The starting design was a 68-residue minibinder that laid its first helix across a sheet of the target, a protein-glutamine gamma-glutamyltransferase from Pseudomonadota, and paired its fourth strand with the sheet's edge.

Target sequence: MIFDITHKTHYRYRSMVVQSLHIVHMTPRSLPGQIVRHHSLTVEPVPTSRQDGTDAFGNIDIILDMESQHKELVLLARSTVEKRTPPPVDLTSTTPWDHLDDCLLKSAGERDVHVLMYRCASRITLPTLEFADYAAPSFAPGRPVLDAAMDFVMRMYNDFTFDPHATDVSTPLTQVFQTKRGVCQDFAHAALACFRALRIPARYVSGYLHTRPPPGRPKLQGADATHAWISVWSPEYGWVDFDPTNGIIVRDEHVTVAYGRDYDDVSPISGVLRGGGEHSVSVGVDVNMIAGAPADALSGR

Starting sequence: MIDLRRLVRGPFSRTALRLLRRMGFIVYQPGDDDDLYEIYNLEDLDDVQVIDSDSRSVWRFRRFRRRR

The predicted pose of the binder on its target:
């Protein structure tokens, strides 16, 4: 499948911003099964400087220096991304979750060190006994790690309610577990806290989800979303993506932008600014499939 | 007048802290409270704000969109 993605973020400030700095994570990664054919980021007003770089996780980050006074900031990211359906994963043919430490400790190579960092709690994913208790039914001794992960993800899907009014950026995970309400970011962080409490390498994934309208209705512009999900590691398959919000293993309708320890590593835009006063933000995302009409083939079949 | 120190409560993302330092602030976390910061070296911190994108407003996904 080939997707044409438009991601527009529009800040409006009550008073003049006299200077600002931003870091932007809106450039999708090139990965096995994900080829970035085109990408552009248009910024209004034009930045004083732009520095494109790569962070410690391999994500593309763009640093914008805005020294022109402005009352509005518009970021328009456009990407054309080719997604391939991942190979089938036999969840039951994976290393038991409670034997991963043995594998990682005995073969501590450069790749294994990179995986090990995702076992550690982060500020947002600090575990509690409540998290470990919630996880335990999915993680019987000797259970294959990805089989356990899928069971856990399905339990979260069934137990939690998507509610954008129940949480905000400062809501602690303990509250998310108590209420069982939140958004995709909360569910990803909750899953990571549980997996890391069990020393299972897991990472936060930021990206886009292609959505379909209800049957018999046209697709609305801006109806697609930024999305958050997780990856879980196994020796057999490497990183496999799961979506706890939707209770599925990820296939070919999720576009990866960035991954890290938690949301702090991958936020689409962060900024520090002088002035501006109160602000409003509007975000619109469109993910349109442009190849795969009658044959649904990569590179024209 | 130079304000030598401001005690500020977060949370601030790691990215936001990096940007504060790039703007010329000295940012120090004095204790075990991850949300408490000391910020130095600016005359008018009150006119400075941190903005992080908020993905919490993402659209709800319906069950049938899981490709049954």
């Amino acid at each position: 499948m080939i997707f044409d993605i438009t991601h527009k973020t529009h800040y409006r400030y009550r008073s003049m911003v006299v200077q600002s700095l931003h870091i932007v994570h809106m450039t999708p990664r090139s990965l096995p099964g994900q080829i970035v054919r085109h990408h552009s980021l248009t910024v209004e007003p034009v930045p004083t400087s732009r520095q494109d770089g790569t962070d410690a996780f391999g994500n593309i980050d763009i640093i914008l220096d805005m020294e022109s006074q402005h009352k509005e900031l518009v970021l328009l990211a456009r990407s054309t991304v080719e997604k391939r359906t991942p190979p089938p994963v036999d969840l039951t043919s994976t290393t038991p979750w409670d034997h991963l430490d043995d594998c990682l400790l005995k073969s501590a190579g450069e790749r294994d060190v990179h995986v090990l960092m995702y076992r550690c709690a982060s500020r947002i994913t600090l575990p509690t006994l409540e998290f470990a208790d919630y996880a335990a039914p999915s993680f019987a001794p000797g259970r294959p790690v990805l089989d356990a992960a899928m069971d856990f993800v399905m339990r979260m899907y069934n137990d939690f309610t998507f509610d954008p009014h129940a949480t905000d950026v400062s809501t602690p995970l303990t509250q998310v577990f108590q209420t069982k309400r939140g958004v995709c970011q909360d569910f990803a962080h909750a899953a990571l806290a549980c997996f890391r409490a069990l020393r299972i390498p897991a990472r936060y994934v930021s990206g886009y989800l292609h959505t379909r309208p209800p049957p018999g209705r046209p697709k609305l512009q801006g109806a697609d979303a930024t999305h958050a999900w997780i990856s879980v590691w196994s020796p057999e398959y490497g990183w496999v993506d799961f979506d706890p919000t939707n209770g599925i293993i990820v296939r070919d309708e999720h576009v990866t932008v960035a991954y890290g320890r938690d949301y702090d590593d991958v936020s689409p835009i962060s900024g520090v600014l002088r002035g501006g006063g109160e602000h409003s933000v509007s975000v619109g995302v469109d993910v349109n499939m442009i190849a795969g009409a009658p044959a649904d083939a990569l590179s024209g079949r | 007048m130079i304000d030598l120190r401001r005690l500020v409560r977060g949370p601030f993302s790691r990215t936001a802290l990096r940007l504060l330092r790039r703007m010329g602030f000295i940012v120090y976390q004095p204790g075990d409270d991850d949300d408490l910061y000391e910020i130095y070296n600016l005359e008018d911190l009150d006119d400075v704000q941190v903005i992080d994108s908020d993905s919490r407003s993402v659209w709800r996904f319906r069950r049938f969109r899981r490709r049954r």

From the binder's helix, L19, L20 and M23 covered a hydrophobic patch formed by target L21, I23 and V272, while R14 and R18 made salt bridges to target aspartates. Binder Q49, V51's predecessor I51, and S53 made backbone hydrogen bonds with target L273, G271 and I269, respectively. All structures and binding effects here were computed rather than measured, and may be mistaken.

## Design 1

R14Y and D34S left predicted binding about the same. Tyrosine gave up the helix arginine's salt bridges to target D262, D264 and D265, but also removed a positive charge beside target R261, so the effects may have offset each other. The loop residue D34 had only grazed target R123. The starting design remained the running best.

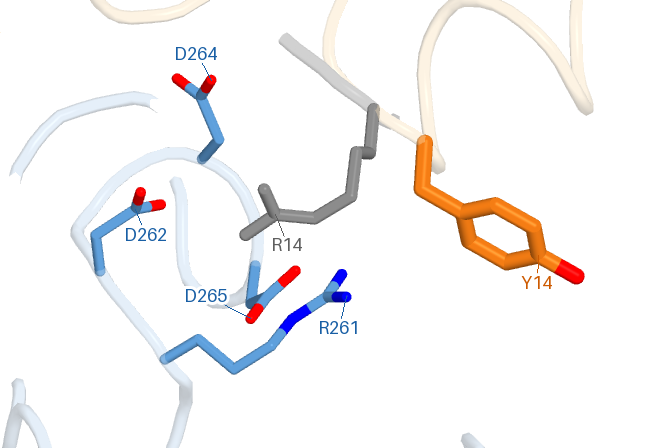
R14Y near target R261, D262, D264 and D265, with the old side chain gray, the new one orange and target residues blue. In every panel, a dashed line is a polar contact in that particular model; a bond that most other predictions lack is treated as absent in the text.

## Design 2

The loop substitutions D54N and R66Y made no appreciable difference to predicted binding. The pose shifted, and N54 only brushed target V169, against which the aspartate had rested. Position 66 lost a marginal contact with target I248. Neither substitution was kept.

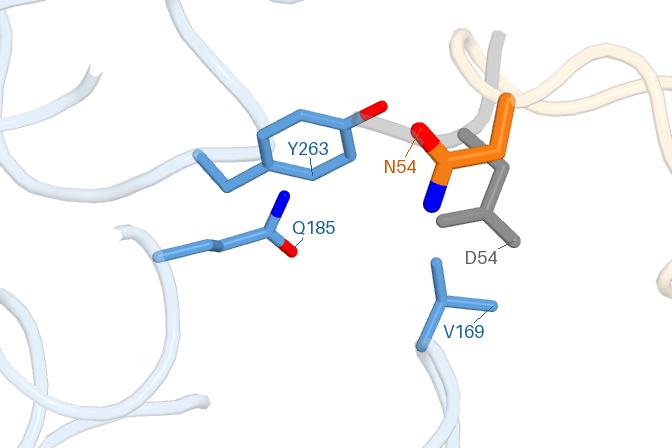
D54N beside target V169, Q185 and Y263.

## Design 3

T15V with Q49M was predicted to weaken binding and was discarded. Helix residue T15 had hydrogen-bonded to the backbone of target D264, and strand residue Q49 to that of target G275 and G277. Neither nonpolar replacement could supply those side-chain bonds, a plausible cost, although no reliable pose was available to check.

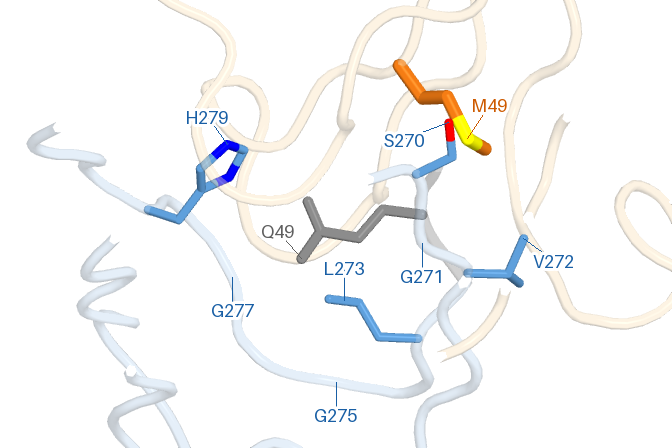
Q49M laid onto the earlier pose, near target L273, G275, G277 and H279.

## Design 4

With D54L and R63N, both in loops, predicted binding held level and the running best stood. Position 54 exchanged packing against target V169 for target Y263, apparently an even trade, while position 63 lost only a glancing contact with target Y157.

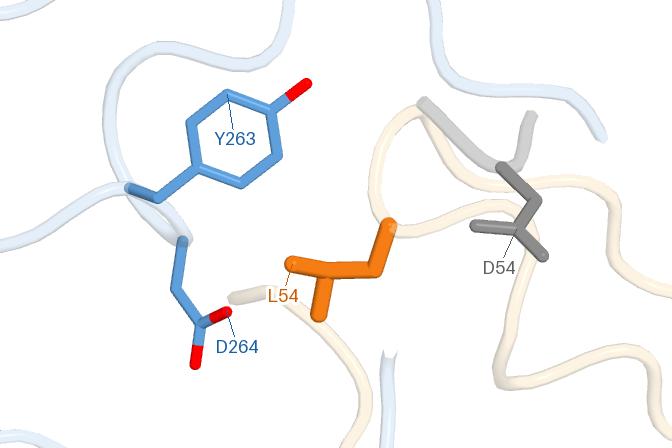
D54L near target Y263 and D264, with the old binder laid onto the new pose.

## Design 5

V48L and R60K were predicted to be roughly neutral and were not retained. The longer leucine reached from the pairing strand to target V272 and R274, and binder D44 gained a backbone hydrogen bond to that arginine. Position 60 stayed peripheral. The contacts did not explain why these additions brought no gain.

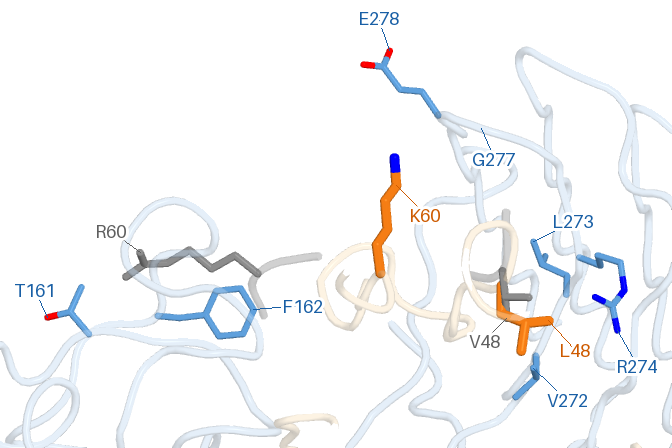
V48L and R60K with target F162, V272, R274, G277 and E278.

## Design 6

Together, T15D and I51V were predicted to strengthen binding, giving a new running best. D15 stayed against target I23 but lost the threonine's bond to target D264. The smaller V51 preserved strand pairing with target G271 and now packed against it, while leaving target Y11.

The pose also shifted. Binder R22 gained a salt bridge to target D65, and binder P11 and D44 met target R123 and R274, respectively. Binder R14 lost its bridges to target D262 and D264. The benefit may have come from this reseating, but could not be assigned to either substitution alone.

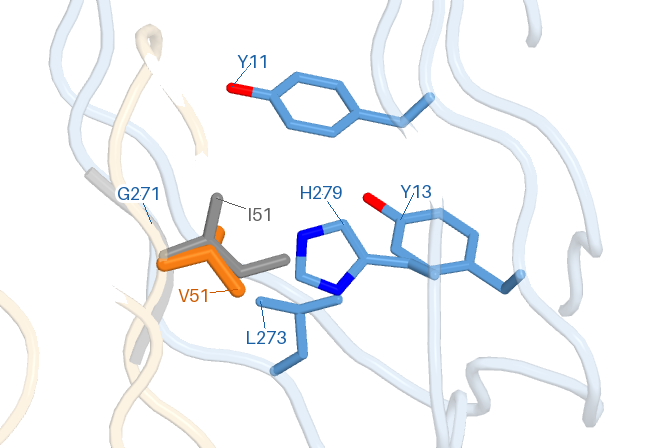
I51V among target Y11, Y13, G271, L273 and H279.

## Design 7

L20F and V48Q were predicted to weaken binding greatly and were rejected. Helix residue L20 had rested on target V272, with strand residue V48 lying lightly alongside. The variant had no dependable pose, but a bulky ring might have crowded this spot, or a polar amide might have suited it poorly.

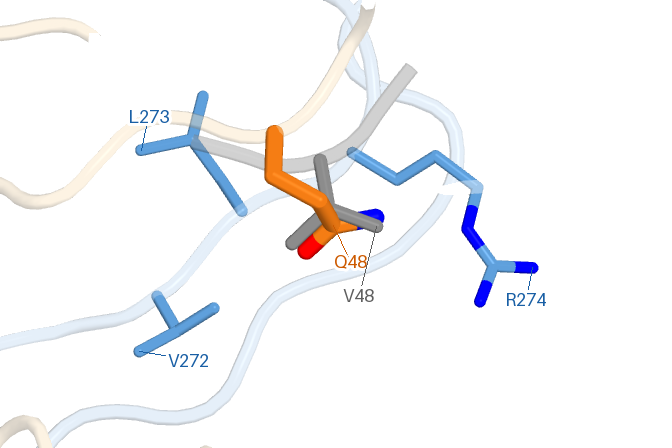
V48Q beside target V272, L273 and R274.

## Design 8

Predicted binding also fell sharply with Q49F and R56W, leaving the running best unchanged. Phenylalanine lacked the amide that had bonded to the backbone of target G275 and G277, whereas loop residue R56 had only skimmed target V169 and Q185. The pose was uncertain, but the parallel with Q49M suggested that position 49 needed hydrogen bonding more than bulk.

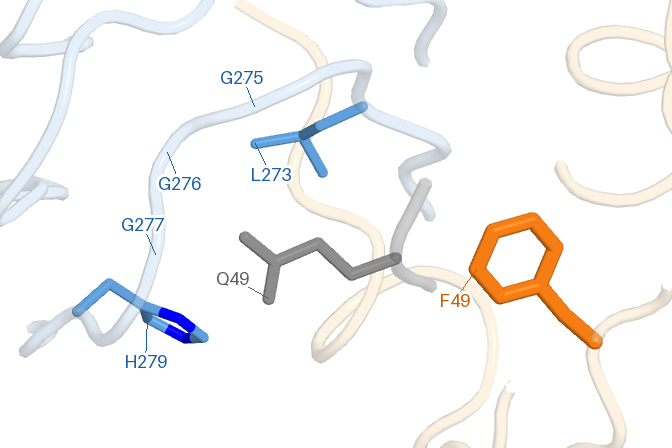
Q49F laid onto the earlier pose, near target L273, G275, G276, G277 and H279.

## Design 9

The pairing of A16H with S55G was predicted to strengthen binding, and both were carried forward. On the helix, alanine had scarcely reached target V272, whereas histidine packed against target S270. In the loop, glycine traded contact with target V281 for a backbone hydrogen bond to target H279, perhaps helped by its conformational freedom. Binder S53 gained a bond to the backbone of target I269, although binder D44 lost its salt bridge to target R274. Either substitution could have supplied the gain.

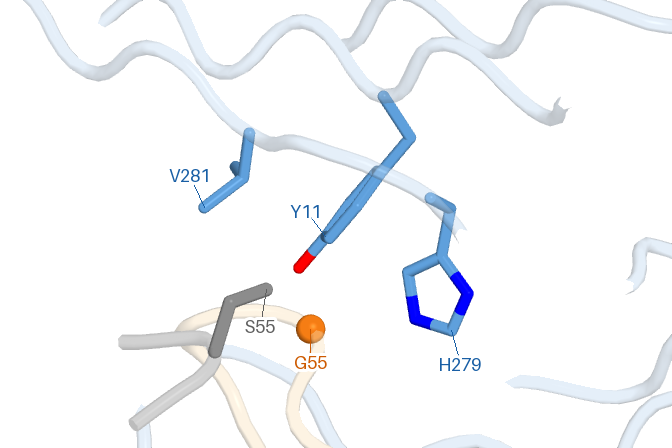
S55G near target Y11, H279 and V281.

## Design 10

M23A and Q49N weakened predicted binding and were dropped. Methionine had stretched from the helix across target Q19, L21, V272 and R274, whereas alanine hardly reached the leucine. The shorter N49 kept strand pairing and the bond to target G275, but lost that to target G277. Reduced reach at either position could have been responsible.

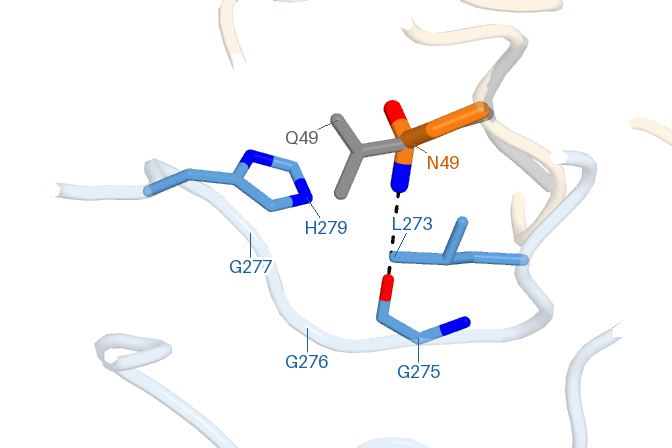
Q49N beside target L273, G275, G276, G277 and H279.

## Design 11

A large loss of predicted binding followed L19F and D52N, so neither was kept. F19 still occupied the central patch, adding target I63 and losing target S270. Around it, binder S13, D15 and R18 lost contacts with target D264, H25 and I23, respectively, suggesting that the ring unsettled the helix. Loop residue N52, newly against target Y263, may also have contributed.

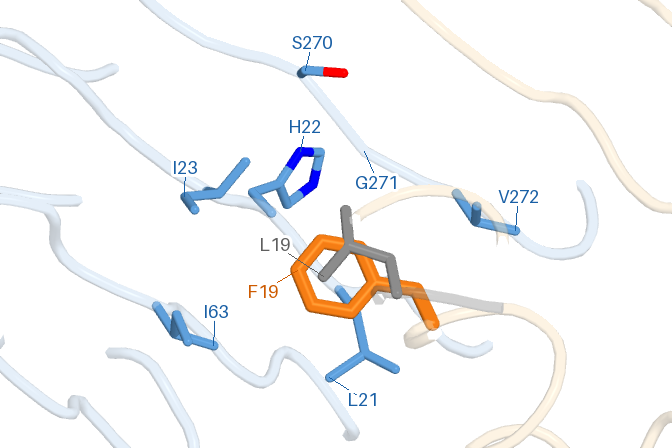
L19F among target L21, H22, I23, I63, S270, G271 and V272.

## Design 12

V50S and G55T were predicted to weaken binding severely and were set aside. Threonine lost glycine's backbone bond to target H279, the pose moved, and binder D15 and S53 lost bonds to target H25 and Y11, respectively. Position 50 touched the target only lightly in either form. A branched residue may have strained the loop, or serine may have destabilized the strand.

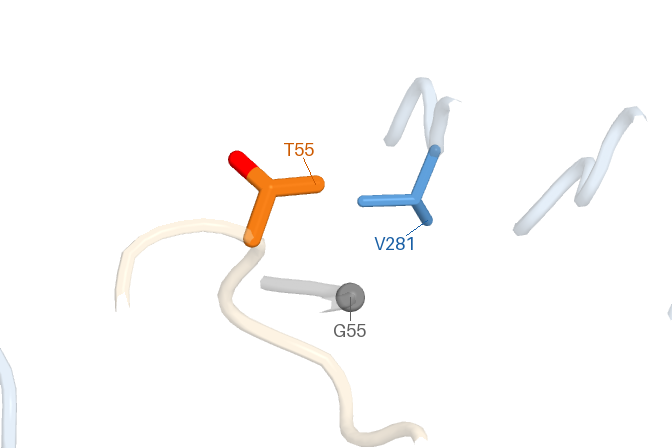
G55T near target V281, with the old binder laid onto the new pose.

## Design 13

In the helix, R14W and R18S were predicted to weaken binding, and the running best stood. Tryptophan packed against target F57 and R261, but serine forfeited the salt bridge to target D61 and most contact with target I23. Binder R22 also lost its bridge to target D65. Since R14 had been replaced without evident cost in design 1, R18S seemed the likelier cause, though it was not tested alone.

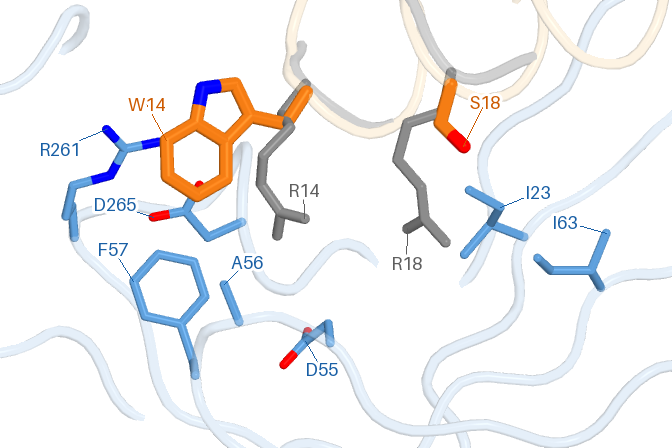
R14W and R18S with target I23, F57, I63, R261 and D265.

## Design 14

D34P and S57T strengthened predicted binding and entered the running best. Position 34 made no lasting target contact before or after, and T57 merely grazed target H279. The contacts did not explain the gain, though a stiffening of these loops was one possibility.

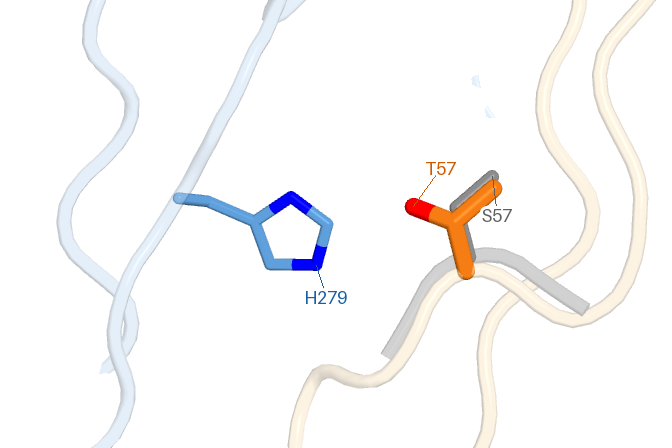
S57T beside target H279.

## Design 15

L17I and S53A had little effect on predicted binding and were not adopted. Helix position 17 stayed clear of the target. In the loop, alanine lost serine's side-chain bonds to target S267 and I269, but kept the backbone bonds to target Y11 and I269 and packed against the latter.

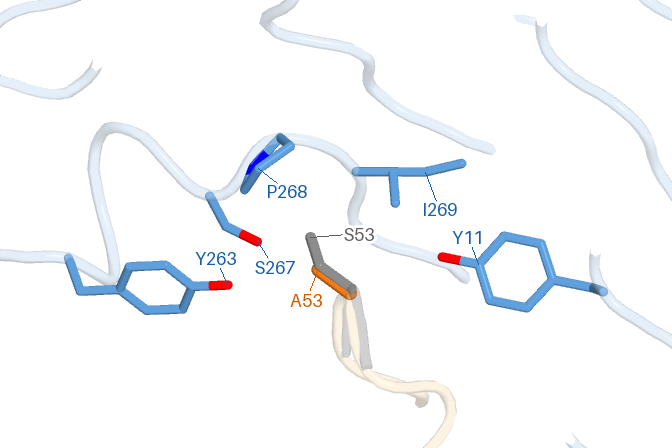
S53A near target Y11, Y263, S267, P268 and I269.

## Design 16

Combining S53A with D35N likewise left predicted binding essentially unchanged. Loop position 35 remained at the fringe of target R123, and A53 again kept its backbone bonds, suggesting that the serine hydroxyl was dispensable. Neither substitution was retained.

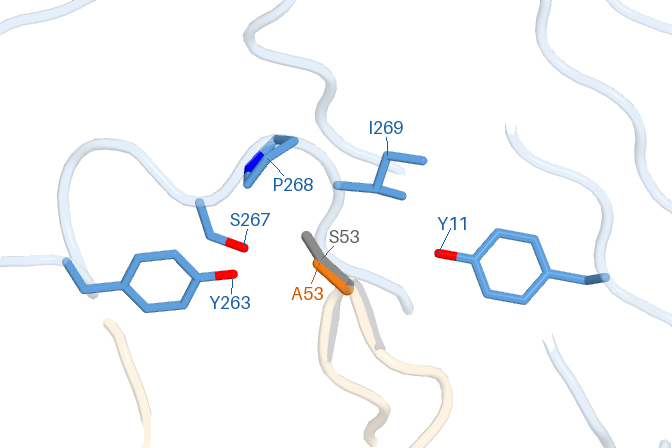
S53A with target Y11, S267 and I269 among the surrounding residues.

## The overall best

Design 14 was the overall best, carrying T15D, A16H, D34P, I51V, S55G and S57T. It was predicted to bind far more strongly than the starting design, through a confidently modelled interface.

Final sequence: MIDLRRLVRGPFSRDHLRLLRRMGFIVYQPGDDPDLYEIYNLEDLDDVQVVDSDGRTVWRFRRFRRRR

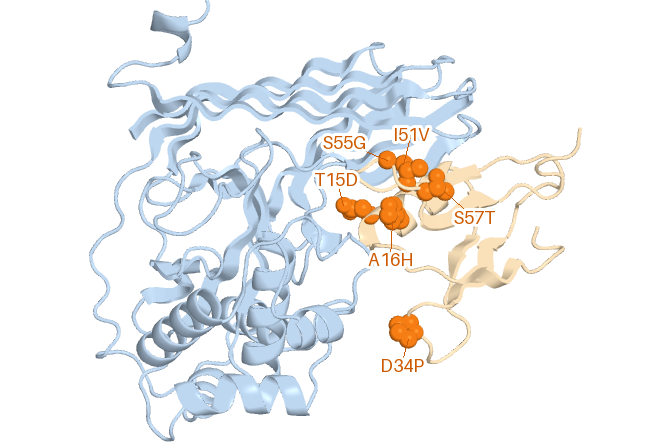
The final complex, with the target pale blue, the binder pale orange and side chains that differ from the start as orange spheres.

The predictions favored a binder helix with aliphatic or flexible hydrophobic side chains, L19, L20 and M23, over target L21, I23 and V272. Around these, binder R18 and R22 paired with target D61 and D65, while binder D15 and H16 met target H25 and S270. They also favored backbone pairing through binder positions 47, 49, 51 and 53, with a long amide at 49, a compact valine at 51 and glycine in the loop at 55. Binder positions 53 and 54 tolerated the side chains tried.

Because substitutions came in pairs, the warnings were less certain for any single position. The predictions argued against aromatic rings at binder 19 or 20, truncation at 18 or 23, polar residues at 48 or 50, branching at 55 and, most consistently, replacing the glutamine at 49.